User: The target is a Nocardioides protein described as a transcription activator, effector binding protein: MNHTIDDVHEAGRRIAVTSFPWDHEDISELMAASFGTVARYLGRIGVPITGPAVGYYTKQADGRFRVSAGFVVDEAFEGDGTVELTRLPAGRVITTVHIGPYERLTESYDTLQDYAARHHLVLDQEAMWEEYLSGPDVDPEQVHTRVTWPATHANVPVSVH

The starting minibinder has 82 residues: NFSDPGLRKGVLDFLLGLLKIFFSPEVRRRIREFMAAYKAGNPGERARLKAEFKAFLEKKFPDPKLKIIIEFLVEYTALLAR

Backbone model:
């Protein structure tokens, strides 16, 4: 398992997604349907995927989480009212690549939170994402999942006063 | 909270569903064969190949909980093969 943490800049990559609110239902079926819908749409309009499958999690104005599932793309497209083009939030992030079984993914979340605490970083409460780096033909022990969390330096707020 | 156990469980269940499909070397070999044939095919052949690949996966993994994950897999592997 790889616990190396990178502190890097997200350029604001384009993603093609469909989105749904998380309301405590079985999210796995909704995620699978979303990925399939986006893949079918991109295939139909001839837009290649240029990066990994992505799960993008945001907080809505009403306090619920929104789940957006899809793929990184380089080309713009109009969408069809269900599949939409959006961007990952640009800016400072901390990220790690989890190698191996998905059931241990919480270890990578814990590692990122511990890193943030040690380095005086505040993790974003509004957005974070996962990238599913491995193709469908990869040995399960070699599956790579990148977890990315926007972060800012914790400061004494001088400007507020 | 992105660490919410309910949200994390849903994501993990989706990912574990994918993992169940990938355990067999036979399935991984069939994926590679599908991708190669799909890349070489014309539109009619591609549609047939997707249907055959979906049928293969559904027969090997008849669990209804995996049906939508199989559909995603077929579309995603086809997209990757282009």

Where does it sit?

Reply: Binder Phe2 occupies a pocket lined by target Tyr57, Phe65, Met128 and Trp149. The binder's first helix meets target Trp22, Phe35 and Tyr102, its second touches the loop around target Pro136, and its fourth follows the target helix bearing Ala32 and Ala39. All structures and effects here are computed predictions about the interface, not measurements.

User: What does the binder mutation F2H do?

Reply: Phe2 reaches its pocket from the binder's opening loop. With histidine, predicted affinity falls. The mutant cannot be placed reliably, possibly because a polar ring suits that greasy lining poorly.

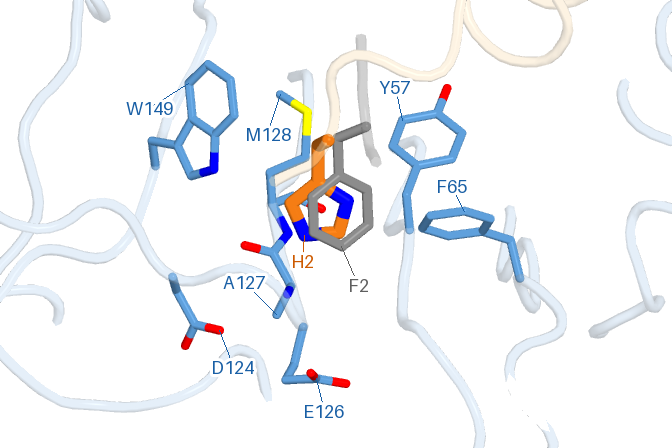
F2H, with the old side chain gray, the new one orange and target residues, including Tyr57, Phe65 and Trp149, blue. Each close-up shows one of several predicted models, with close polar atoms joined by dashes; some don't hold up in repeat predictions, and the text doesn't count them.

User: And F2N?

Reply: The same phenylalanine also touches the target from Gln125 to Ala127. Asparagine gives a predicted loss, with no dependable binding arrangement. A small amide probably cannot replace the ring's packing, so Phe2 stays.

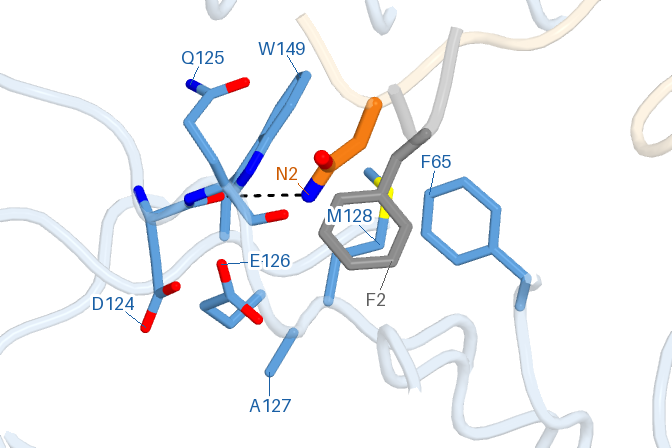
F2N beside target Phe65, Met128 and Trp149.

User: What about L7A?

Reply: Leu7, in the binder's first helix, rests against target Trp22 and Phe65. Predicted affinity decreases. The mutant's position is uncertain, but alanine is likely too short to reach those rings.

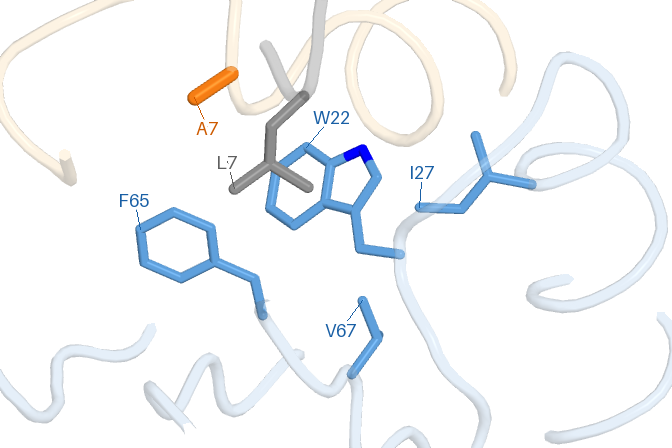
L7A near target Trp22, Ile27, Phe65 and Val67.

User: How does F23A fare?

Reply: Phe23, farther along that helix, lies against target Pro140. The predicted gain is large, and this mutant becomes the parent sequence. Ala23 only grazes the proline, while binder Leu7 gains a backbone hydrogen bond to target Trp22. Binder Val11 also meets that tryptophan as binder Asp4 leaves it. Removing bulk may let the whole helix settle better.

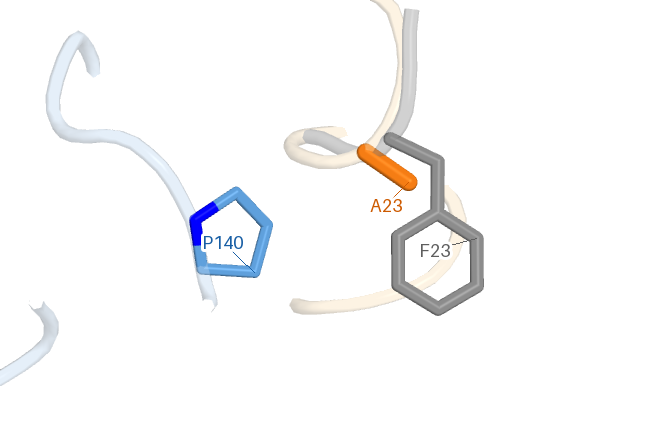
F23A next to target Pro140.

User: What happens with F14W?

Reply: Binder Phe14, in the first helix, sits against target Ser28, Met31, Ala32 and Phe35. Predicted affinity falls sharply. No trustworthy complex emerges, perhaps because the larger ring has no room against the target helix.

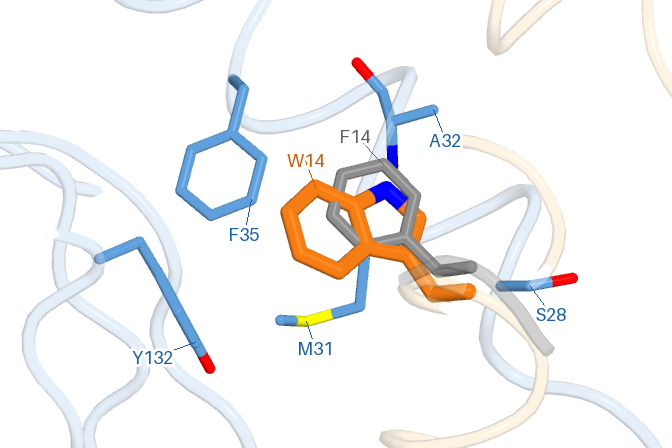
F14W with target Ser28, Met31, Ala32 and Phe35.

User: And F2W?

Reply: In the parent sequence, Phe2 fills its pocket and also touches target Trp22. Tryptophan brings a large predicted loss. It keeps the same neighbors, but contacts elsewhere disappear, including binder Leu79 with target Leu42. Accommodating it may shift the binder, and all three substitutions suggest a pocket matched to phenylalanine.

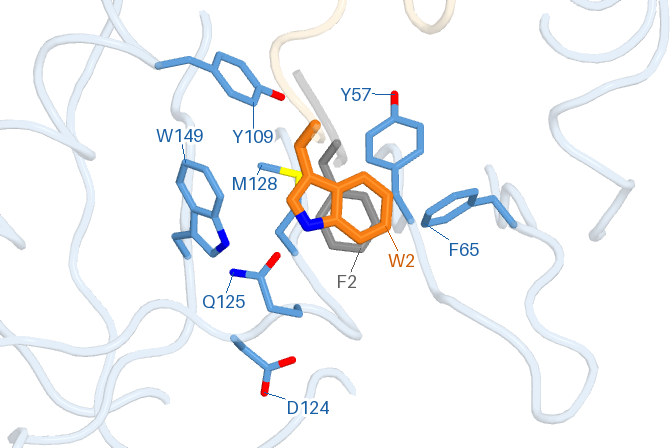
F2W among target Tyr57, Phe65, Met128 and Trp149.

User: What does Y76A do?

Reply: Tyr76, in the binder's fourth helix, contacts target Phe71 and Pro136. Predicted affinity decreases greatly, and the binder's placement becomes unclear. Alanine presumably cannot bridge those two target loops.

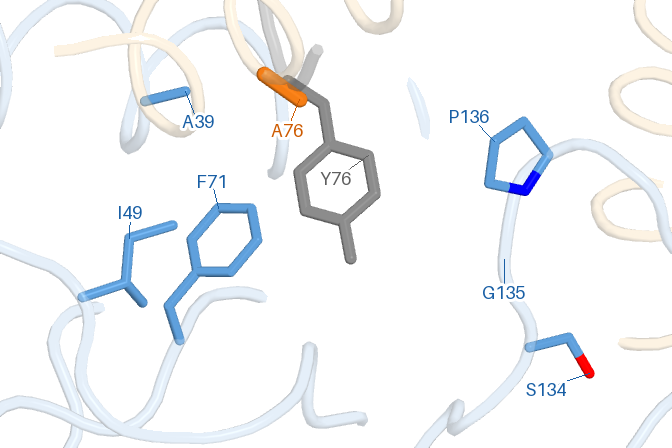
Y76A near target Ile49, Phe71 and Pro136.

User: How about L73V?

Reply: Leu73, in the same helix, just brushes target Pro136. Predicted affinity is about unchanged, and the parent sequence keeps leucine. Valine makes no consistent target contact, and a few contacts elsewhere lapse. The position seems peripheral to the interface.

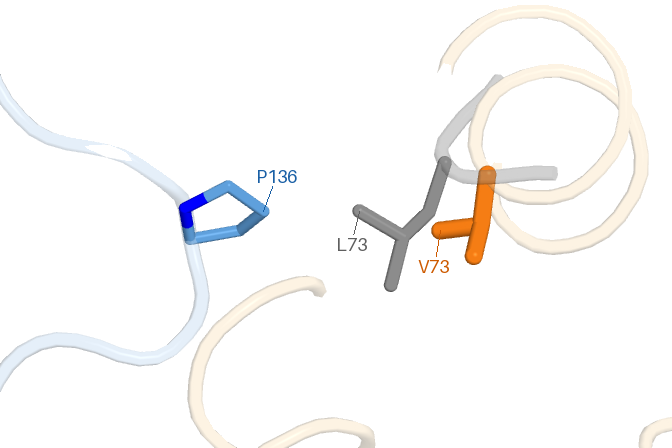
L73V beside target Pro136.

User: And L15Y?

Reply: Binder Leu15, in the first helix, nestles against target Tyr102 and Tyr132. Predicted affinity holds roughly level, so the mutation is not kept. The new ring retains target Tyr102 and trades Tyr132 for Val143. Contacts gained and lost along the helix may cancel out.

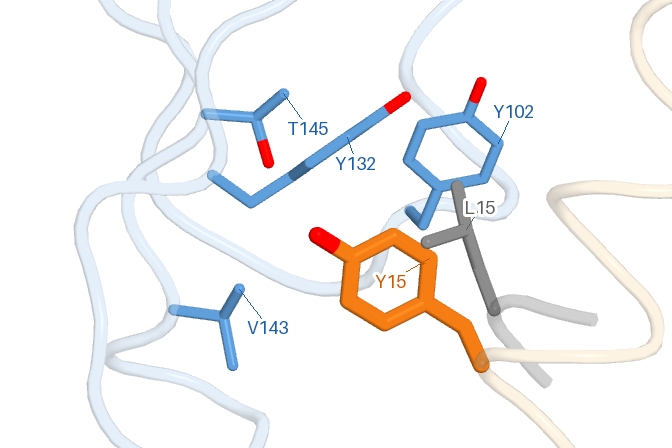
L15Y with target Tyr102, Tyr132 and Val143.

User: What about L79K?

Reply: Leu79, in the binder's fourth helix, covers target Ala39, Leu42 and Ile49. The result is a large predicted loss, without a reliable bound structure. Burying a charge in this nonpolar patch is probably costly.

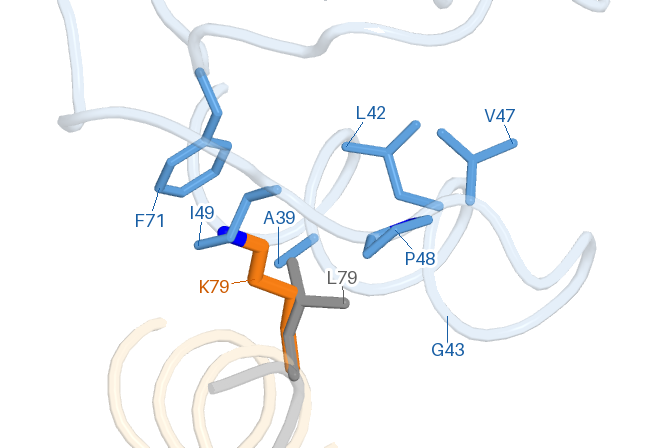
L79K laid onto the parent sequence's pose, near target Ala39, Leu42 and Ile49.

User: How does L19Q fare?

Reply: Binder Leu19, in the first helix, leans on target Tyr102 and Pro140. Predicted affinity rises, and L19Q joins F23A in the parent sequence. Glutamine only skims target Pro140 and Val143, while binder Arg8 switches its hydrogen bond from target Tyr109 to Thr106. A polar side chain may suit this spot between loops, though the contacts do not clearly explain the gain.

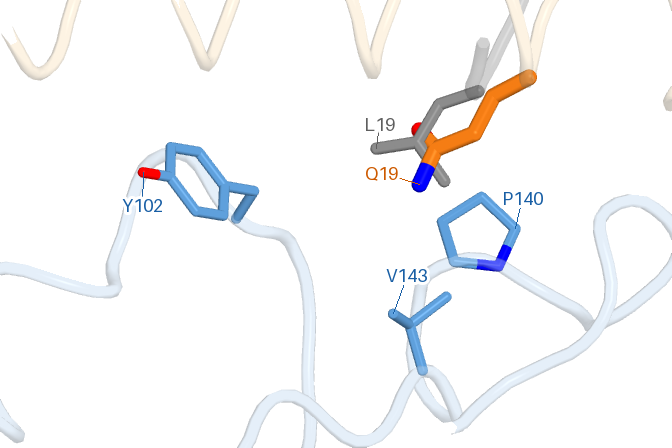
L19Q near target Tyr102, Pro140 and Val143.

User: What happens with F72Y?

Reply: Phe72, in the binder's fourth helix, lies over target Phe35 and Gly36. Predicted affinity falls steeply. Tyrosine keeps both contacts and adds target Ala32, but its hydroxyl finds no hydrogen bond to the target. Burying that polar group could be the cost.

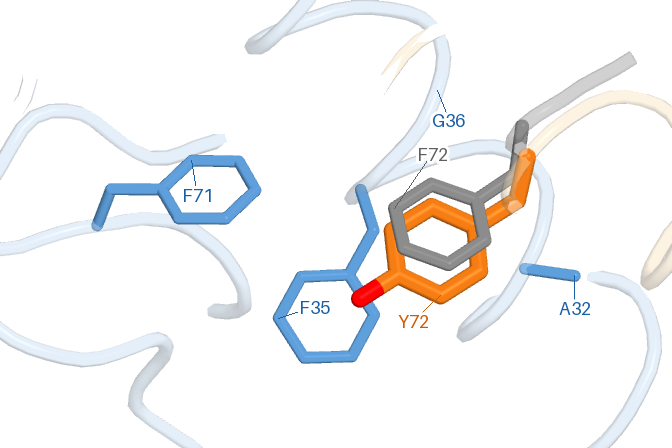
F72Y with target Ala32, Phe35, Gly36 and Phe71.

User: And R28I?

Reply: Arg28, in the binder's second helix, makes only glancing contact with target Asp137. There is no appreciable predicted gain or loss, and arginine stays. Isoleucine touches the same residue just as lightly, suggesting that little depends on this side chain in the current parent sequence.

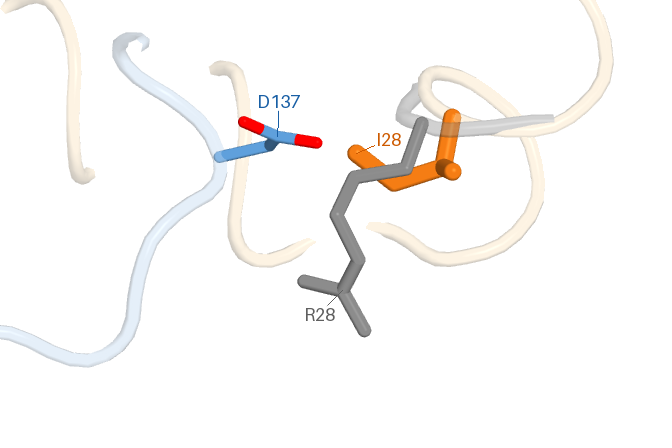
R28I beside target Asp137.

User: What does R82K do?

Reply: Arg82, at the binder's tail, hydrogen bonds to the backbone of target Gly43. Predicted affinity stays much the same, so the parent sequence stands. Lysine preserves the bond, probably because it is also a long, positively charged donor.

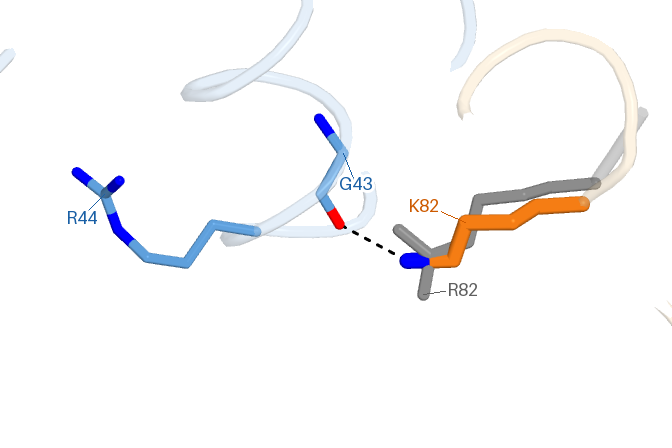
R82K near target Gly43 and Arg44.

User: How about L18Y?

Reply: Binder Leu18, in the first helix, contacts target Pro136. Predicted affinity increases greatly, and the mutation is kept. Tyrosine stays against the proline, while binder Ser3 gains a hydrogen bond to target Gln113, and binder Asp4 and Leu7 meet target Phe65. A few other contacts are lost. Aromatic rings often stack well on proline, which may account for the gain.

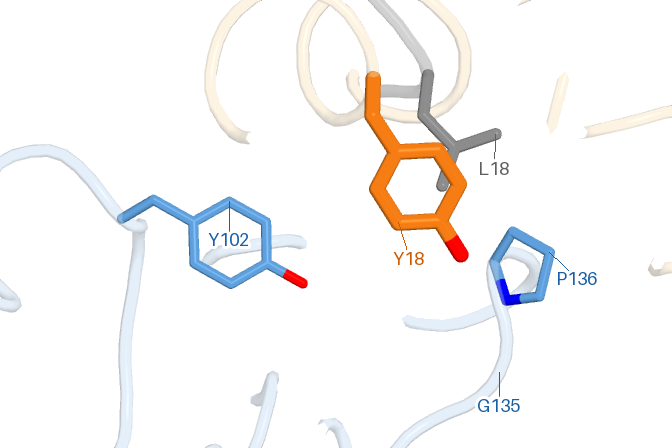
L18Y with target Tyr102, Gly135 and Pro136.

User: Which design is best overall?

Reply: The one combining F23A, L19Q and L18Y, a large predicted gain over the start: NFSDPGLRKGVLDFLLGYQKIFASPEVRRRIREFMAAYKAGNPGERARLKAEFKAFLEKKFPDPKLKIIIEFLVEYTALLAR

Its interface is modelled with confidence. In this complex, binder Gln19 hydrogen bonds to target Glu103 and the backbone of target Tyr102, bonds not seen when that mutation first enters.

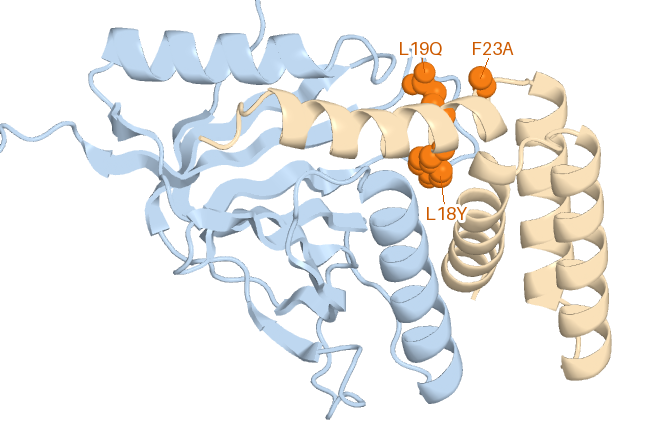
The whole final complex, with the target pale blue, the binder pale orange and side chains that differ from the start as orange spheres.

User: What does this target want from a binder?

Reply: The predictions favor closely fitted hydrophobic anchors. On the binder, these are Phe2 in the pocket around target Trp149, Leu7 against target Trp22, Phe14 and Phe72 beside target Phe35, Tyr76 between target Phe71 and Pro136, and Leu79 on target Leu42 and Ile49.

Facing the target's Pro136 to Pro140 loop, they favor tyrosine at binder position 18, polar glutamine at 19 and small alanine at 23. Binder positions 15, 28, 73 and 82 each tolerate the one substitution tried, without a predicted gain.

The predictions argue against trimming binder Leu7 or Tyr76 to alanine, enlarging Phe2 or Phe14 to tryptophan, and putting polar or charged groups at binder positions 2, 72 or 79.